Designing a minibinder for a PadR family regulator

An arginine projects from a strand of the target, a DNA-binding PadR family transcriptional regulator from Lachnospiraceae, and meets both acidic and aromatic side chains of a 70-residue minibinder. All structures and binding outcomes here are computed predictions, not laboratory measurements.

The target: MYYDICILSCLMERQMYGYEIGKILKDSFDSCTRISNNTIYPILKKFQKLGYITKKKQTQEGRPDRFVYEITELGKRGFIQALNSVTGSLTSNREEFFVKLSFFHLMTPDTRRKMLEGRAAFIRESLNNAKSRRDGESIYSQRSKEGQEFLIALYSLEMETIEKFKLRIDEPCLAPKEYLQ

The starting binder: SDLEKVKEFLEKVLKYTGNDEEFKGVKNPNDFYYFAQDYGGDDELWDKVDEDPELKEKVLEIIKELLKKR

The predicted pose of the binder on its target:
Amino acid sequence: MYYDICILSCLMERQMYGYEIGKILKDSFDSCTRISNNTIYPILKKFQKLGYITKKKQTQEGRPDRFVYEITELGKRGFIQALNSVTGSLTSNREEFFVKLSFFHLMTPDTRRKMLEGRAAFIRESLNNAKSRRDGESIYSQRSKEGQEFLIALYSLEMETIEKFKLRIDEPCLAPKEYLQ
Amino acid sequence: SDLEKVKEFLEKVLKYTGNDEEFKGVKNPNDFYYFAQDYGGDDELWDKVDEDPELKEKVLEIIKELLKKR
Repeated sequence: MYYDICILSCLMERQMYGYEIGKILKDSFDSCTRISNNTIYPILKKFQKLGYITKKKQTQEGRPDRFVYEITELGKRGFIQALNSVTGSLTSNREEFFVKLSFFHLMTPDTRRKMLEGRAAFIRESLNNAKSRRDGESIYSQRSKEGQEFLIALYSLEMETIEKFKLRIDEPCLAPKEYLQ
Repeated sequence: SDLEKVKEFLEKVLKYTGNDEEFKGVKNPNDFYYFAQDYGGDDELWDKVDEDPELKEKVLEIIKELLKKR
């Protein structure tokens, strides 16, 4: 799911070779550092079938032609609509959250609010559970508390950061308005 | 055969690209499998290879042998 957003975002910038997309994804998104071409190329084929991208031969001097992928107007609308779609996995899937957060400026205020509030609710619950596991008795009473202490620190920092981002919900949405419909 | 057609295509791509700077990023047979697909050829044949795991494995073995010769 979030791989679709990442791949289309590359093609929002310019046309690219398929191999080039793979390199850019691994360099540009922490959520994509281990993505395989076995995942990327079937998604490109899916996007061709949906009409989101075209695959064209590009002439090269003194060399065999090379295929380039280019996003279509339909693909651009699909990208913006996917960014502004809130799903059940968005609250708990950290990789998806970070990918969408990278495009915060292309989200409507309503989408930003839903995304941040949903994530905050998940983190609040996770933080409470981690504190309960740290302080409680369990059948594994010999496990050290460092794991829960580490999670508590991470969730606390994430919560604080999310609250700061809520102050930015009403900043202008830079997505073209025609793609939001 | 389909496999022979793919092998001839892979040999051609390797001949033209093997000394390119970009080729330094090709570390294993799976890398070249996708690198080579960017150079076109028979789309229907590549679709067939992509959709058939046994055929894909045979193609990867061919690539492994081609890369060993370098």

That arginine is the target's Arg66, met by the binder's Glu22, Asp38 and Tyr39. Each mutant changes the template, meaning the best binder so far.

Is predicted binding gained or reduced with Phe35Tyr and Tyr39His? The binder's Phe35, in helix 3, rests against target Tyr19, while its loop residue Tyr39 touches and hydrogen-bonds to target Arg66. Greatly reduced. The binder cannot be placed reliably, so contacts offer no explanation.

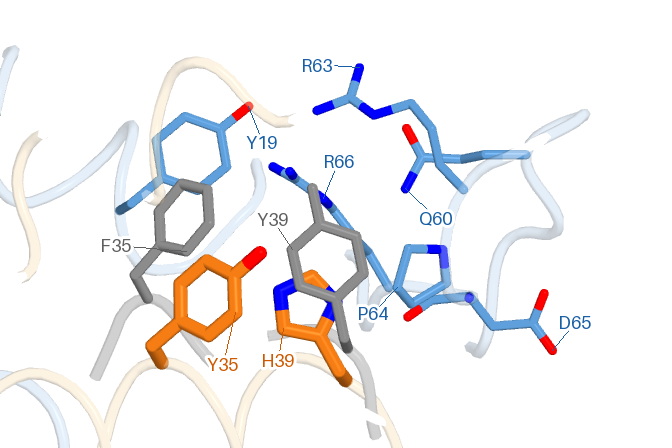
Phe35Tyr and Tyr39His near target Tyr19 and Arg66, with old side chains gray, new ones orange and target residues blue. The close-ups each come from a single predicted structure, whose polar contacts are dashed; the text counts only contacts that most of the models share.

Is the target predicted to be bound less tightly after Gly40Val, where a loop glycine only grazes target Phe67? No, more tightly, the prediction says. Valine nestles against target Lys57, Asp65, Arg66 and Phe67, and its backbone hydrogen-bonds to that of Asp65. It probably fills space that glycine leaves empty. This mutant becomes the template.

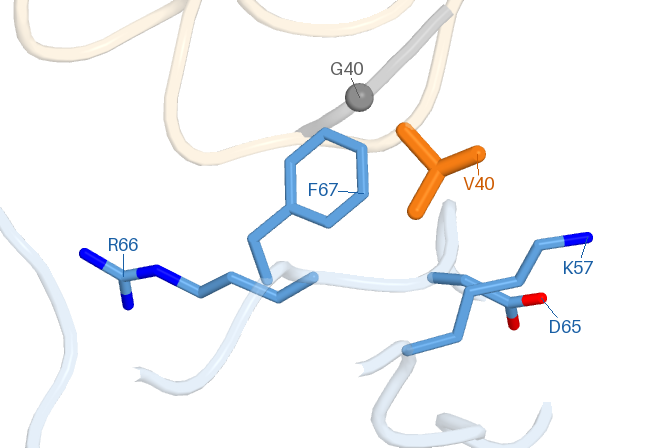
Gly40Val among target Lys57, Asp65, Arg66 and Phe67.

Do Gln37Ile and Tyr39Asp reduce the binder's modelled hold? Its Gln37, in helix 3, brushes target Phe67, and its Tyr39 lies against target Pro64 and Arg66. Yes, the predicted hold is much reduced. Isoleucine stays marginal. Aspartate forms a salt bridge with Arg66 but leaves Pro64, and backbone hydrogen bonds to target Arg63 and Tyr19 vanish, perhaps outweighing contacts gained elsewhere.

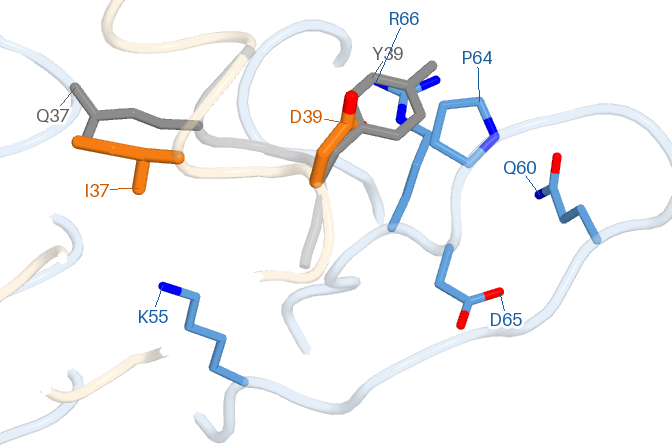
Gln37Ile and Tyr39Asp near target Lys55, Pro64 and Arg66.

Would you keep or drop Phe35Glu with Asp38Met? In binder helix 3, Phe35 touches target Tyr19, while Asp38 pairs with target Arg66 and hydrogen-bonds to target Tyr41 and the backbone of Gly18, Tyr19 and Phe67. Drop it; predicted binding suffers badly. No dependable complex emerges, possibly because an aromatic contact and a polar anchor are lost together.

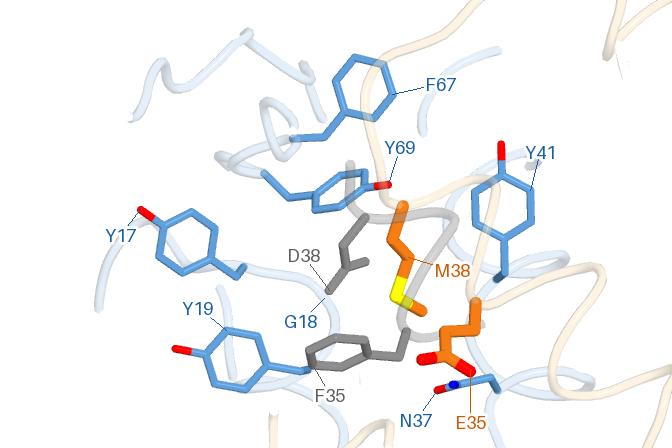
Phe35Glu and Asp38Met near target Gly18, Tyr19 and Tyr41.

Is modelled binding gained or reduced with Asp20Tyr, which replaces a loop residue salt-bridged to target Arg63? Reduced. The ring leans on Arg63 but cannot complement its charge, a likely cost. Binder Tyr16 also loses its backbone hydrogen bond to that arginine.

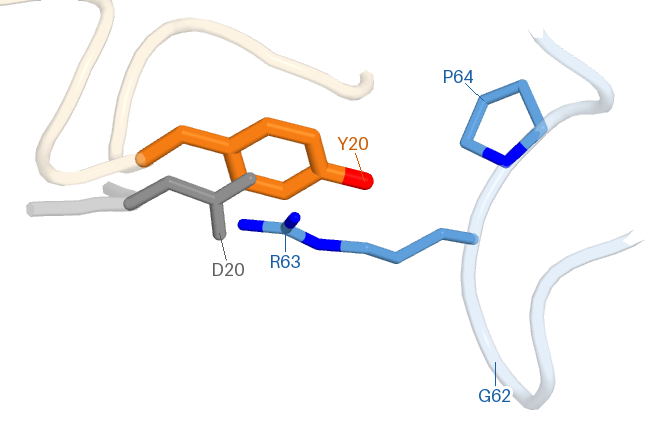
Asp20Tyr beside target Gly62, Arg63 and Pro64.

Is the target expected to be bound less tightly after Asp38Phe and Asp50Lys? Binder Asp38 links target Gly18, Tyr19, Tyr41 and Arg66; binder Asp50, in helix 4, pairs with target Lys45. Yes, far less tightly, as modelled. Phenylalanine reaches target Leu44 and Tyr69 but forfeits the side-chain polar bonds, and lysine hydrogen-bonds to Tyr41 while bringing positive charge near Lys45. Either could be responsible.

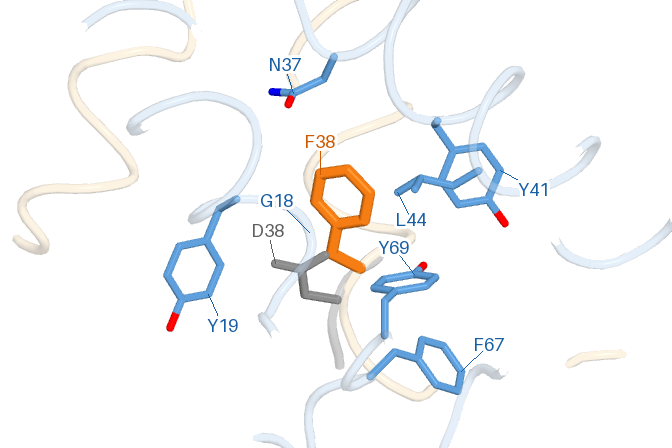
Asp38Phe among target Gly18, Tyr41, Leu44 and Tyr69.

Do Thr17Asp and Glu22Phe loosen the binder's predicted hold? Its Thr17, in helix 1, skims target Arg63, and its Glu22, in helix 2, pairs with target Arg66. Yes, the computed hold loosens. Aspartate finds no lasting partner, and phenylalanine trades the salt bridge for contact with target Tyr19 and Lys23. This mutant cannot separate the two effects.

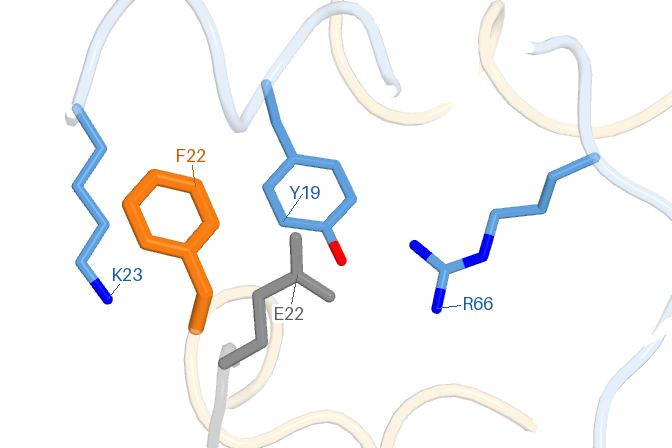
Glu22Phe near target Tyr19, Lys23 and Arg66.

Would you keep or drop Tyr34Phe, given that this helix 3 tyrosine covers target Asn37, Asn38 and Tyr41 and hydrogen-bonds to Asn38? Either way; predicted binding hardly shifts, and the template stays. Phenylalanine covers the same residues without the Asn38 bond, suggesting that the hydroxyl adds little.

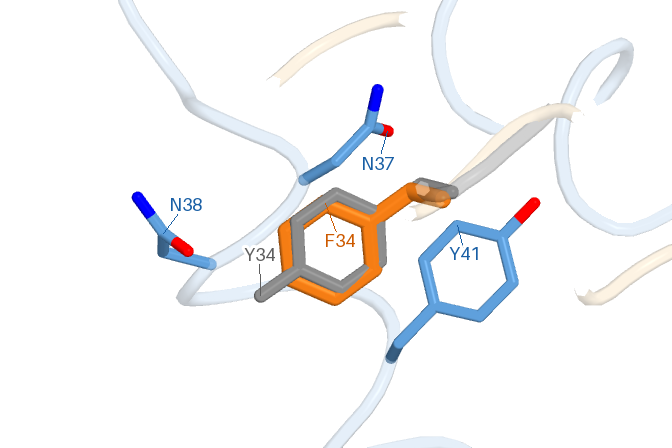
Tyr34Phe against target Asn37, Asn38 and Tyr41.

Is predicted binding gained or reduced with Asp20Thr, at the loop position paired with target Arg63? Reduced. Threonine makes no persistent contact, and binder Tyr16 again releases Arg63. A short, neutral side chain seems unable to hold that arginine in place.

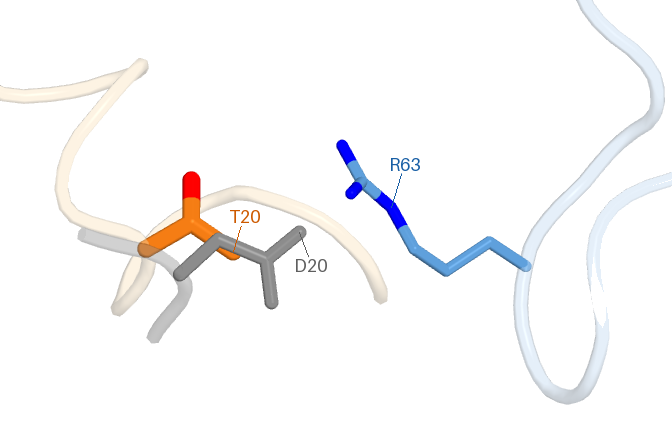
Asp20Thr beside target Arg63.

Is the target predicted to be bound less tightly after Asp43Glu, at a helix 4 position touching target Phe67? No, more tightly, by prediction. Glutamate touches the same ring, so the contacts do not explain the gain, though extra reach toward target Lys55 might help. The change joins Gly40Val in the template.

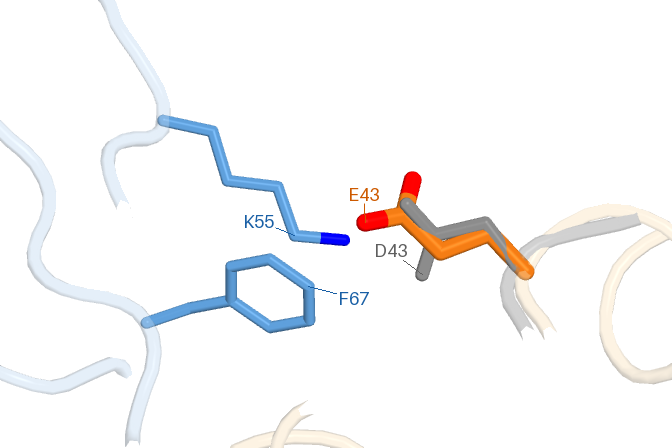
Asp43Glu near target Lys55 and Phe67.

Does Tyr39Asp alone reduce the binder's computed hold, replacing the ring that lies along target Pro64 and Arg66? Yes, the modelled hold weakens. Aspartate forms salt bridges with target Arg63 and Arg66, yet backbone hydrogen bonds to target Arg63 and Tyr19 disappear. Complementary charge apparently cannot replace the fit of the tyrosine.

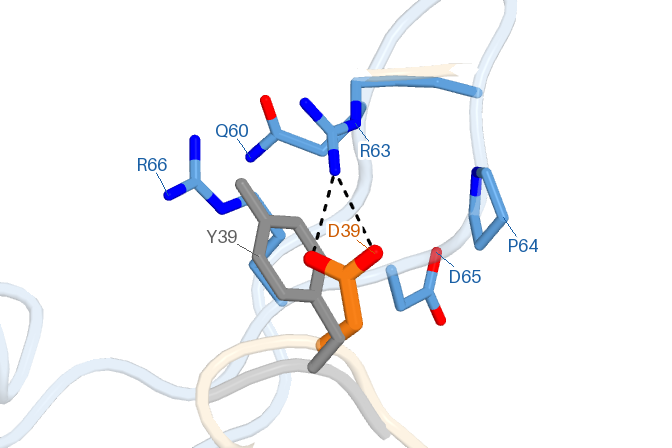
Tyr39Asp near target Arg63, Pro64 and Arg66.

Would you keep or drop Asp20Ser with Val40Asp? Binder Asp20 pairs with target Arg63, and binder Val40 sits among target Lys57, Asp65, Arg66 and Phe67. Drop it; predicted binding falls sharply. Serine loses the salt bridge. The new aspartate gains one with Lys57 but lies close to the negative Asp65, so repulsion may compound the loss.

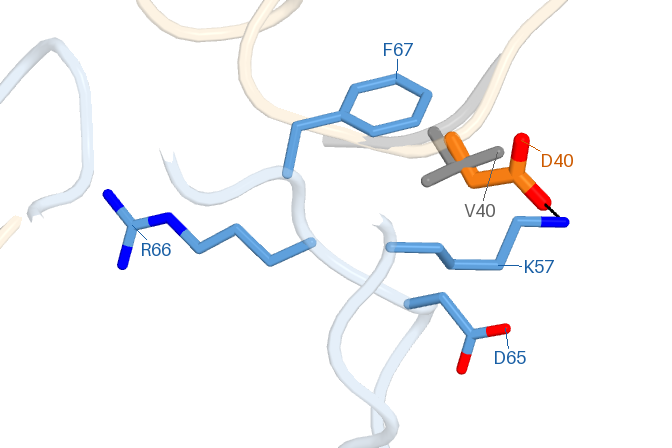
Val40Asp among target Lys57, Asp65, Arg66 and Phe67.

Is computed binding gained or reduced with Thr17Asp alone, where threonine just reaches target Arg63? Reduced. Aspartate has no stable partner, and although binder Asp20 gains a salt bridge to target Arg66, contacts with target Pro64, Arg63 and Tyr19 are lost. The added charge may shift how this edge of the binder sits.

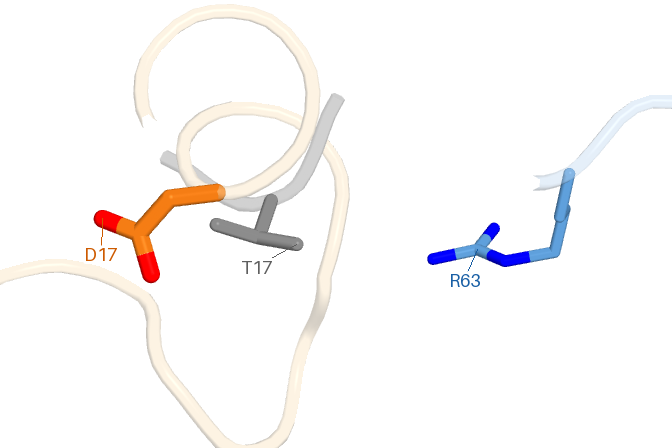
Thr17Asp beside target Arg63.

Is the target expected to be bound less tightly after Asp20Glu and Glu43Arg, whose original residues meet target Arg63 and Phe67 respectively? Yes, far less tightly in the prediction. Glutamate preserves the salt bridge, though binder Tyr16 loses its bond to Arg63. The new arginine leaves Phe67, and binder Asp47 parts from target Lys45. Positive charge may suit this lysine-bearing surface poorly, but neither change is tested alone.

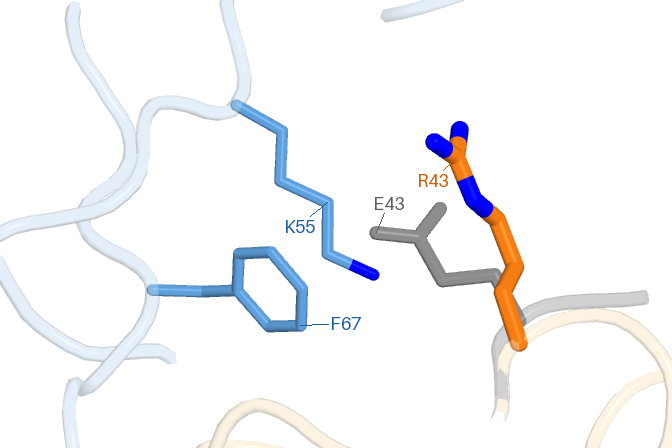
Glu43Arg near target Lys55 and Phe67.

Does Tyr34Thr reduce the binder's modelled hold, replacing the ring over target Asn37, Asn38 and Tyr41? Yes, the predicted hold is reduced. Threonine touches target Tyr19, Asn37 and Tyr41 and hydrogen-bonds to Asn37, but misses Asn38. Since phenylalanine is tolerated here, the broad ring is probably what matters.

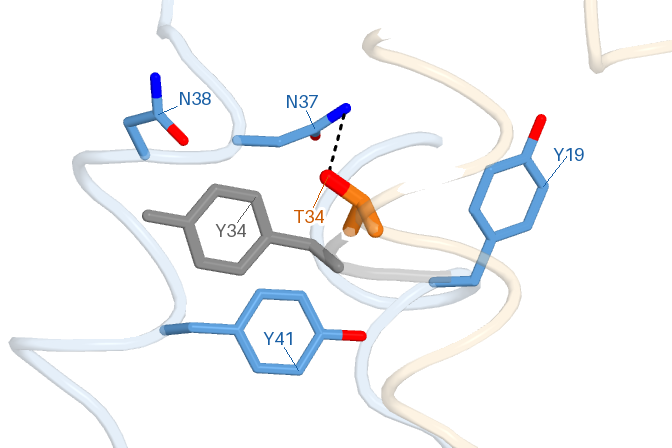
Tyr34Thr near target Tyr19, Asn37, Asn38 and Tyr41.

Would you keep or drop Phe9His with Gly25Thr? Binder Phe9, in helix 1, has no regular contact with the target, while binder Gly25, in helix 2, hydrogen-bonds through its backbone to target Tyr19. Keep it; predicted binding improves, and both changes enter the template. Histidine likewise lacks a partner, threonine retains the backbone bond, and binder Asp31 now touches Tyr19. The binder may settle more snugly around that ring, though neither change can take sole credit.

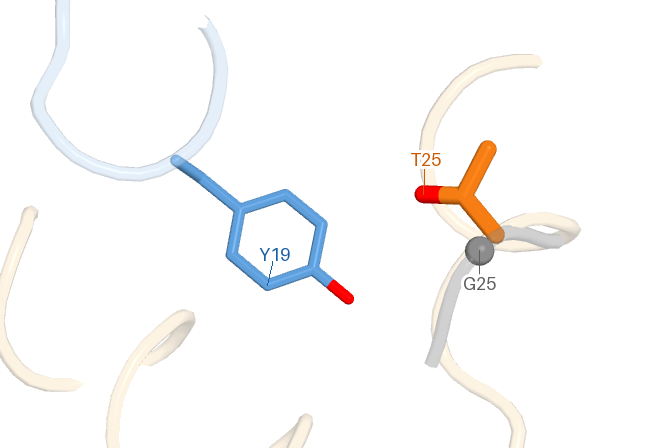
Gly25Thr beside target Tyr19.

The best design carries Phe9His, Gly25Thr, Gly40Val and Asp43Glu. It is predicted to bind far better than the starting binder, with a confidently modelled interface.

Its sequence: SDLEKVKEHLEKVLKYTGNDEEFKTVKNPNDFYYFAQDYVGDEELWDKVDEDPELKEKVLEIIKELLKKR

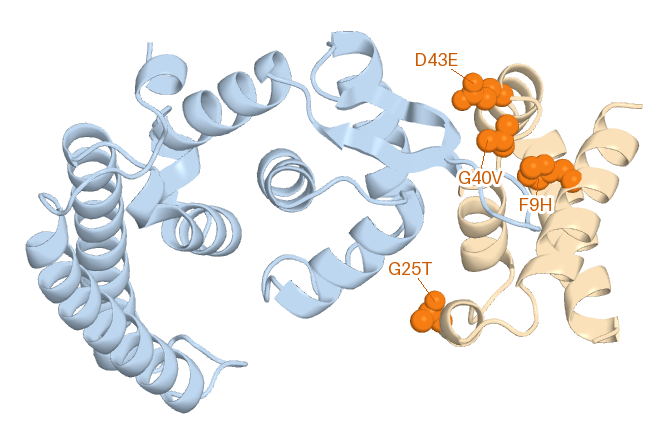
The final complex, with the target pale blue, the binder pale orange and side chains that differ from the start as orange spheres.

The predictions favor a binder that combines well-placed acids with close-fitting rings. Its Asp38 ties together target Tyr19, Tyr41 and Arg66, and its Phe35 rests on Tyr19, although both are only replaced alongside other changes. Binder position 34 prefers an aromatic ring, with or without a hydroxyl, and position 39 prefers tyrosine against target Pro64 and Arg66. Compact, nonpolar valine suits binder position 40, aspartate suits 20, facing target Arg63, and glutamate suits 43, which pairs with target Lys55 in the final model. The binder's His9 and Thr25 are favored as a pair.

The predictions argue against removing the binder's acids and, more tentatively, against positive charge at its positions 43 and 50. Yet acid is not welcome everywhere: aspartate fares worse at binder positions 17 and 39, and is suspect at 40, beside target Asp65.